Engineer: What is the starting design, and how does it sit on the target?
The target is a hypervirulence-associated TUDOR domain-containing protein: MTDGEKSLKKGDKVTWRSHGEDVHGTVQQKITKRTEAAGRTVAASPDDPQYRVKSDKSGRDAVHKPGALRHD
The binder is an antibody Fv: VH: EVKLDETGGGLVQPGRPMKLSCVASGFTFSKQLMNWVRQSPEKGLEWVAQIVTPIDDYETYYSDSVKGRFTISRDDSKSSVYLQMNNLRAEDMGIYYCTSDGRNDDYWGQGTLVTVSA VL: DVVMTQTPLSLPVSLGDQASISCRSSQSLLSDLGITFLHWYLQKPGQSPKLLIYKVSNRFSGVPDRFSGSGSGTDFTLKISRVEAEDLGVYFCSQLLELPITFGGGTKLEIK

The two are predicted to dock like this:
């Protein structure tokens, strides 16, 4: 419905680019308001949501806009 | 020492443009959300615009009262933020502050006065 | 928009008194990951606002420990345990959870 497959939910498997490589992980949370995660301020809003994701391999959190996440 | 230094205010006729500048030092500029906030006796403190960091693609946001007339921008190589104000109105009068907005800090400049007089 | 309501509007005190300022928001200021984005600012006469307390209760660098913030959800309080002359000015609360960022109307702390 949105830019590709942007209807993500907790538990969805996703892939994103990090340091020139694909990282596989799992959606943890949709972020629709300002917060702090992954060592930074996350400037999200209902119109510009972001997703907290966790790498399956490293267990580290990242936060990405829906356009940076590919649904697996 | 953190410093935010606004310039560019002054007297302007209604309908005319004005550009404000703010130069920052003493913190990692590219990691801070930057805002313009104005202060007037009638409305108190009023947020005007925000530009976010590079990690969030430099997205810009505006209060409804200025949307379509004002443009916020930043140049991280110069540690600067700008506010282009077009079609100024009497209700835009006030002291304009540049503010930085981080996780554990929040800094304000000294302000620059914008007077809109017919 | 989140409405911020401060009381009182004016707070006359004697030096050495305790002072208490209330701030209420029209909706919860709690973020998705448990951070409450409520800040307090002091604007001394002739100066710009300066950060006093961030995220409800954290004193900004250089702020004396006679200042304390508390509260949760929609109800917040700033306390000054012993007012000194340098504390006089206008205090503002602000929410930074949602745009537009909004401010309380201010509380002027002044000598009786």
């Amino acid at each position: 419905m949105t830019d590709g497959e942007k209807s993500l939910k907790k538990g969805d498997k996703v892939t994103w680019r990090s340091h020139g490589e694909d990282v596989h992980g799992t959606v943890q949370q949709k972020i629709t308001k300002r917060t702090e995660a992954a060592g930074r301020t996350v400037a999200a809003s209902p119109d510009d949501p972001q997703y907290r994701v966790k790498s399956d391999k490293s267990g580290r959190d990242a936060v990405h806009k829906p356009g940076a996440l590919r649904h697996d | 020492e953190v410093k935010l230094d606004e310039t560019g205010g002054g007297l302007v006729q209604p309908g005319r443009p004005m550009k404000l500048s703010c130069v920052a030092s003493g913190f990692t500029f590219s990691k801070q959300l930057m805002n313009w906030v104005r202060q007037s006796p009638e409305k108190g403190l009023e947020w005007v615009a925000q530009i976010v960091t590079p990690i969030d693609d430099y997205e810009t946001y505006y209060s409804d009262s200025v949307k379509g007339r004002f443009t916020i921008s930043r140049d991280d190589s110069k540690s600067s933020v700008y506010l282009q104000m077009n079609n100024l109105r009497a209700e835009d009068m006030g002291i304009y502050y540049c503010t930085s907005d981080g996780r554990n800090d929040d800094y304000w400049g000294q302000g620059t006065l914008v007077t809109v007089s017919a | 928009d989140v409405v911020m309501t401060q009381t009182p509007l004016s707070l006359p005190v004697s030096l050495g008194d305790q002072a208490s300022i209330s701030c209420r928001s029209s909706q919860s200021l709690l973020s998705d990951l448990g951070i409450t984005f409520l800040h307090w600012y002091l604007q001394k006469p002739g100066q710009s606002p300066k950060l006093l307390i961030y995220k409800v209760s954290n004193r900004f660098s250089g702020v004396p420990d006679r200042f304390s913030g508390s509260g949760s959800g929609t109800d917040f309080t700033l306390k000054i345990s012993r007012v000194e002359a340098e504390d006089l000015g206008v205090y503002f609360c602000s929410q930074l959870l949602e745009l537009p960022i909004t401010f309380g109307g201010g509380t002027k702390l002044e000598i009786k």

Analyst: All structures and binding effects here are calculated, with none measured. Numbering is sequential along each chain; HC and LC mark the antibody's heavy and light chains, and unmarked residues are the target's.

The light chain covers Q29 to E36, with salt bridges from LC E98 to K33 and LC K55 to E36. The heavy chain meets basic residues with acids: HC D101 pairs with R34, HC D56 with R40, and HC D57 and HC E59 with K65.

Engineer: What does HC I55N/R103K do, in CDR-H2 and CDR-H3?

Analyst: Predicted binding is reduced. In the parent, the best design so far, HC I55 rests against R40, while HC R103 lies along E36, G39 and R40 and hydrogen-bonds to the G39 backbone. The variant has no reliable pose, so its contacts are unknown and neither swap can be singled out.

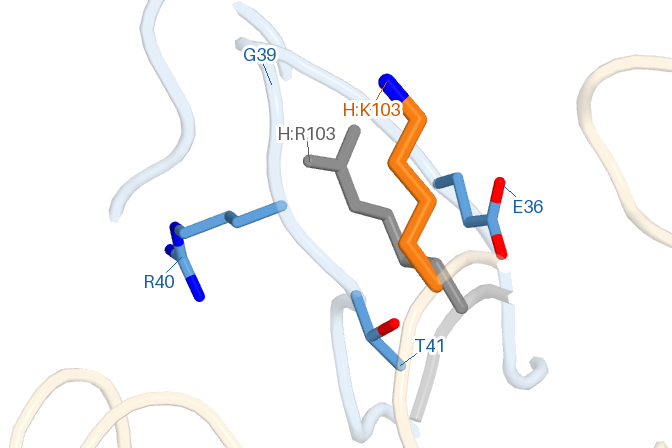
HC R103K near E36, G39, R40 and T41, with the old side chain gray, the new one orange and the target blue. Dashes in these pictures mark polar contacts in a single prediction; some don't hold up in repeat predictions, and the text doesn't count them.

Engineer: And HC D56F with LC L97M, in CDR-H2 and CDR-L3?

Analyst: Computed binding goes down sharply, again without a trustworthy pose. Besides pairing with R40, HC D56 hydrogen-bonds to Q50 and the A43 backbone, which phenylalanine's ring cannot do. That is a plausible cause, but the swap also comes with the replacement of LC L97, which touches K33 and shares a backbone hydrogen bond with R34.

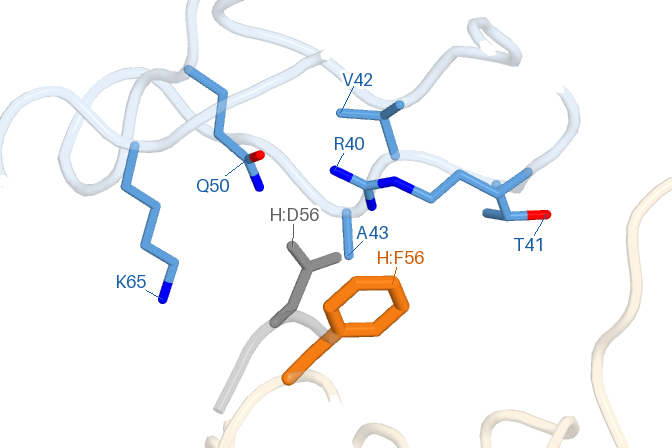
HC D56F laid onto the parent's pose, among R40, T41, V42, A43, Q50 and K65.

Engineer: What about LC K55R in CDR-L2?

Analyst: It is expected to be a weaker binder. Lysine pairs with E36, whereas arginine holds no lasting contact, and HC R103 loses its packing against G39 and R40. The charge is the same, so the bridge probably depends on lysine's size and shape.

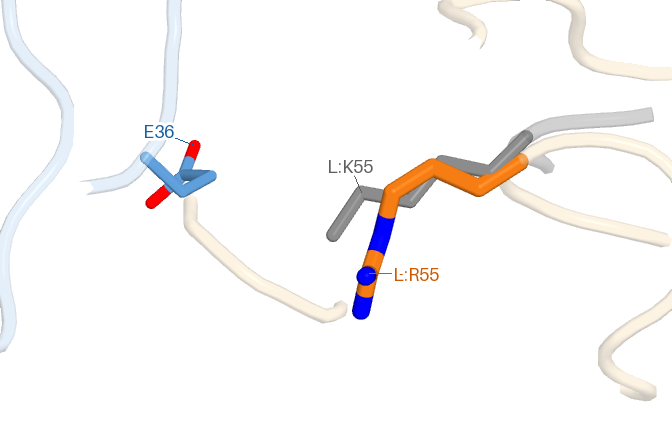
LC K55R beside E36.

Engineer: How does HC G102D fare in CDR-H3?

Analyst: Predicted binding is essentially unchanged. Glycine only grazes R34 and T41. Aspartate hydrogen-bonds to T41, as the HC R103 backbone now does, but LC L97 loses its backbone bond with R34. Gains and losses may cancel, and the parent stays.

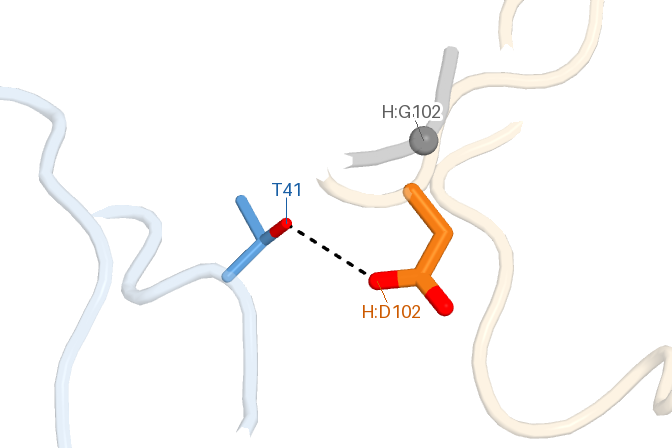
HC G102D beside T41.

Engineer: And LC L96S in CDR-L3?

Analyst: The variant is inferior by the score. Both side chains merely brush R34, but LC F37 stops packing against E36. Leucine's bulk may help support neighboring binder residues.

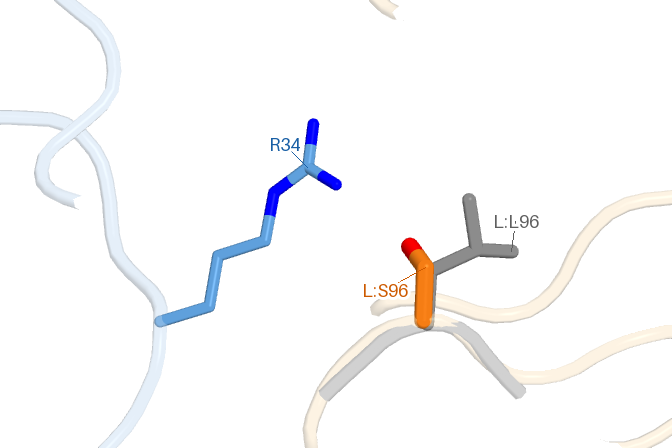
LC L96S beside R34.

Engineer: What comes of HC R103L with LC L97V?

Analyst: Predicted binding is improved, and this becomes the parent. HC L103 still lies against E36 and R40 but gives up G39, while LC V97 keeps leucine's contacts. HC D56 gains packing with K65, and LC S31 shifts its hydrogen bond from T35 to the R34 backbone. LC L33 loses packing with Q29, as does LC E98 with K33. Removing a positive charge beside R40 could help, though the two swaps cannot be separated.

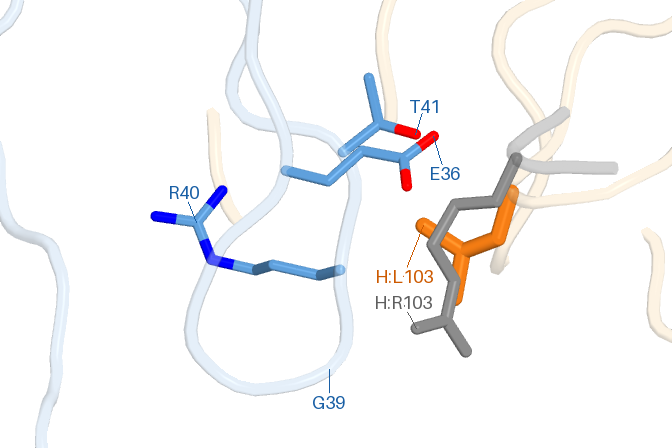
HC R103L near E36, G39, R40 and T41.

Engineer: What does LC D32Q do in CDR-L1?

Analyst: Computed binding goes up, so the swap is kept. Aspartate already touches I31 and bonds to the backbone of T32 and K33. Glutamine retains these and adds the K30 backbone, while its own backbone bonds to T35 instead of Q29. Its longer amide side chain both donates and accepts hydrogen bonds, which likely suits this exposed main chain.

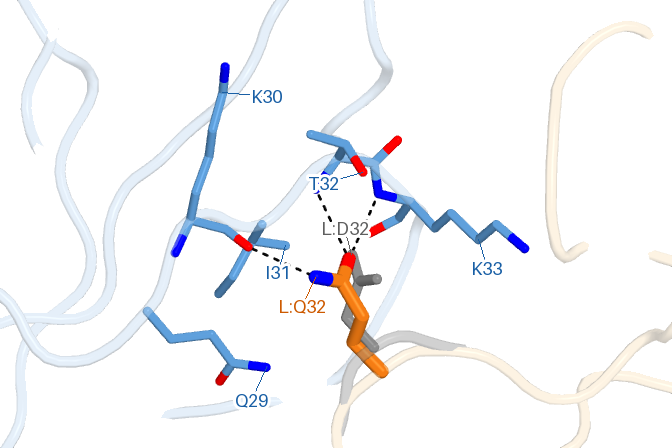
LC D32Q along Q29, K30, I31, T32 and K33.

Engineer: And HC E59D in CDR-H2?

Analyst: This is expected to enhance affinity, and it joins the parent. Glutamate pairs with K65 but sits near the negative D48. The shorter aspartate keeps the bridge without that close approach, presumably easing repulsion.

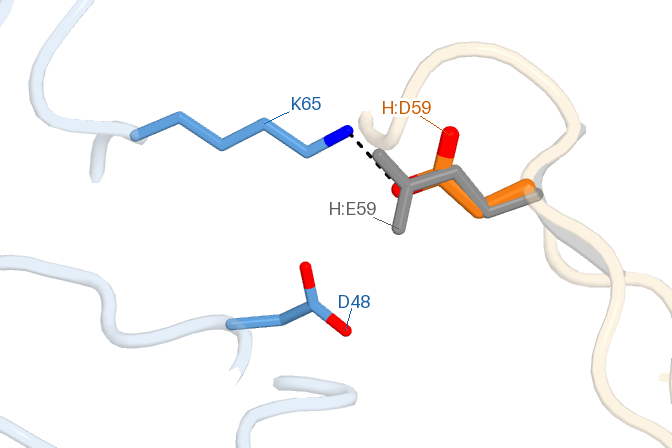
HC E59D near D48 and K65.

Engineer: How about HC V52T in the same loop?

Analyst: The score shows no real difference, so valine stays. It nestles against A43, which the similarly shaped but more polar threonine hardly reaches. That contact seems to contribute little.

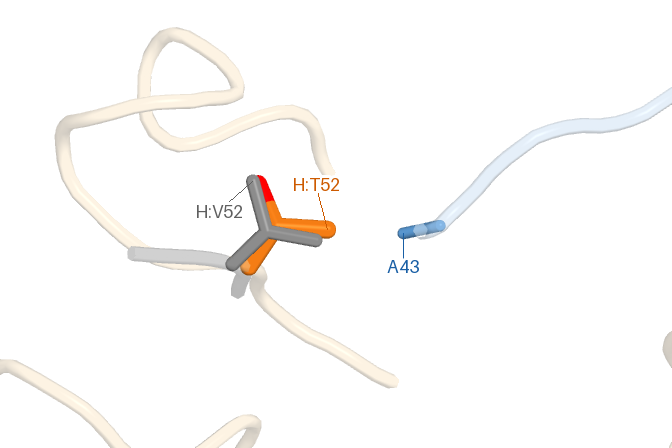
HC V52T beside A43.

Engineer: What happens with HC D59H?

Analyst: Predicted binding is reduced. Histidine leans on D48, and the K65 salt bridge disappears. Together with the glutamate result, this suggests the position needs a negative charge on a short side chain.

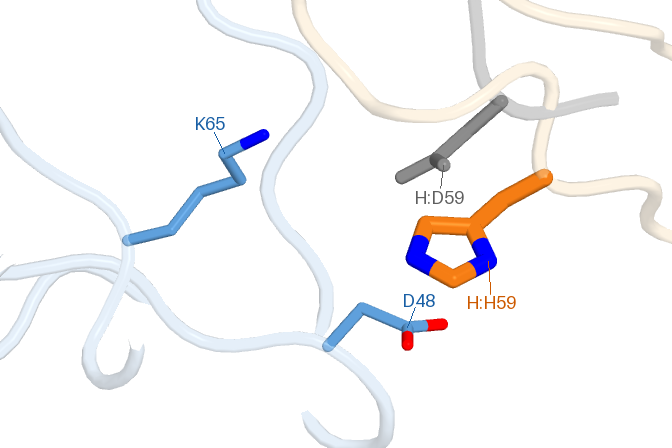
HC D59H near D48 and K65.

Engineer: And LC Q32L/L96F?

Analyst: It is expected to be a much weaker binder. LC L32 keeps the I31 contact and the backbone bond to T35, but its nonpolar side chain forfeits the bonds to K30, T32 and K33. LC F96 packs against R34 as leucine does in this parent, and HC L103 picks up T41. The missing hydrogen bonds are the likelier cause, though the larger ring may contribute.

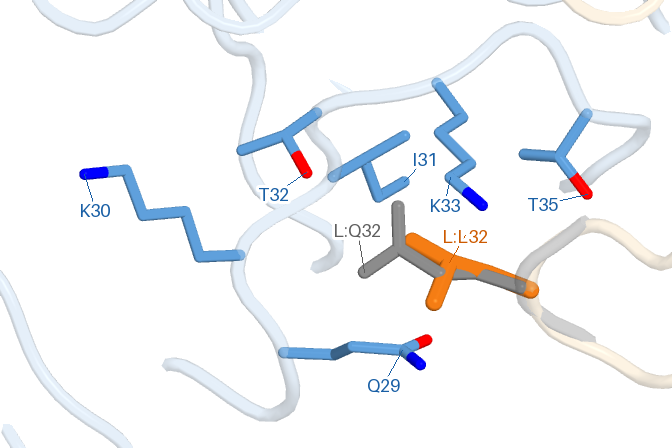
LC Q32L along Q29 to K33 and T35.

Engineer: What about LC S31D in CDR-L1?

Analyst: Computed binding goes down. Serine bonds to the R34 backbone, whereas aspartate engages T35. The backbone bond of LC Q32 moves from T35 to Q29, LC L33 gains T35, LC L96 leaves R34, and HC D59 comes near D48. A small, neutral side chain appears to seat the interface better.

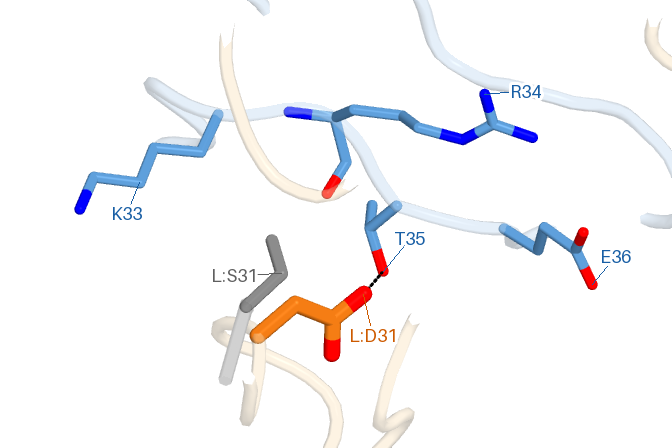
LC S31D near K33, R34, T35 and E36.

Engineer: And LC G34D, further along that loop?

Analyst: Expected affinity is about the same, so glycine remains. Neither residue holds a contact with the target. LC V97 loses its contacts with K33 and R34, and the structures don't explain why that costs so little.

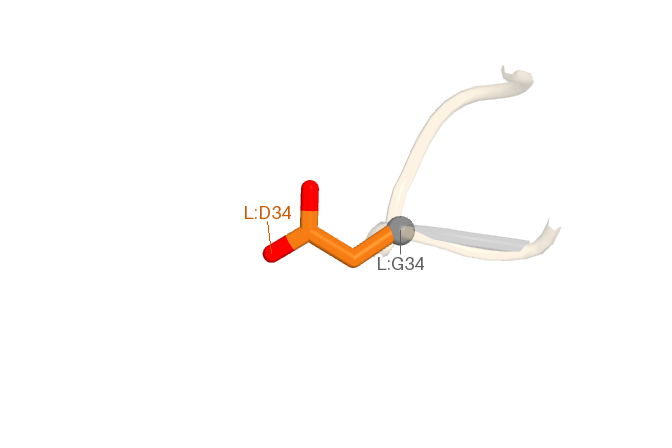
LC G34D, with no target residue close enough to draw.

Engineer: What does HC V52T/T53N give in CDR-H2?

Analyst: Predicted binding is about level, and the parent stands. HC T52 again loosens the A43 contact, and neither threonine nor asparagine at HC 53 steadily touches the target.

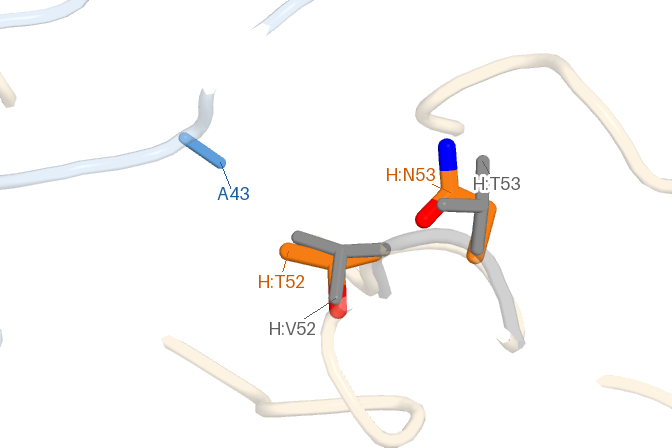
HC V52T/T53N near A43.

Engineer: And HC L103I?

Analyst: Computed binding barely moves, so leucine is retained. Both isomers lie against E36 and R40, suggesting that either nonpolar shape fits.

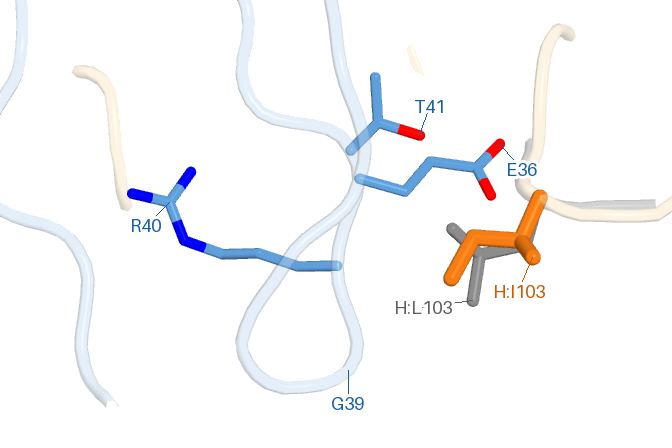
HC L103I near E36, G39, R40 and T41.

Engineer: Which design is best overall?

Analyst: The one carrying HC E59D/R103L and LC D32Q/L97V. It is far superior to the start by the score, with moderate confidence in its modelled interface.
Its sequence is: VH: EVKLDETGGGLVQPGRPMKLSCVASGFTFSKQLMNWVRQSPEKGLEWVAQIVTPIDDYDTYYSDSVKGRFTISRDDSKSSVYLQMNNLRAEDMGIYYCTSDGLNDDYWGQGTLVTVSA VL: DVVMTQTPLSLPVSLGDQASISCRSSQSLLSQLGITFLHWYLQKPGQSPKLLIYKVSNRFSGVPDRFSGSGSGTDFTLKISRVEAEDLGVYFCSQLVELPITFGGGTKLEIK

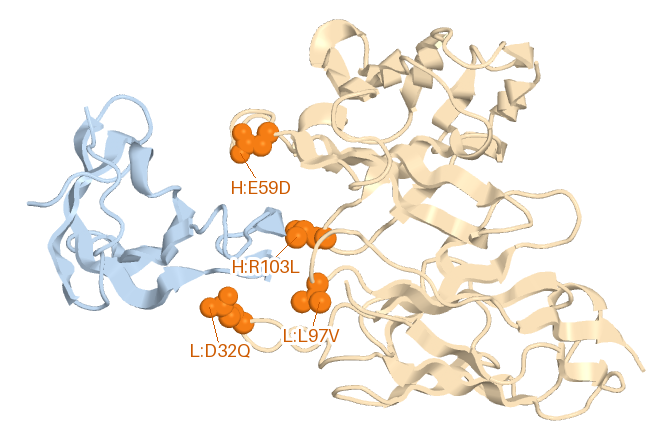
The final complex, with the target pale blue, the binder pale orange and the changed side chains as orange spheres.

Engineer: So what does this target want from a binder?

Analyst: The predictions favor acids facing its basic residues: HC D56 at R40, HC D101 at R34, and HC D57 and HC D59 at K65, with HC 59 short enough to avoid D48. They favor glutamine at LC 32 for the K30 to K33 backbone, serine at LC 31, and lysine at LC 55 for E36. Leucine or isoleucine serves at HC 103, alongside LC V97, while LC L96 and LC F37 pack around R34.

They disfavor arginine at LC 55, histidine at HC 59, aspartate at LC 31 and serine at LC 96. Nonpolar replacements for HC D56 or LC Q32 also look costly, although each appears only with another swap. The swaps at HC 52, HC 53, HC 102 and LC 34 make little predicted difference.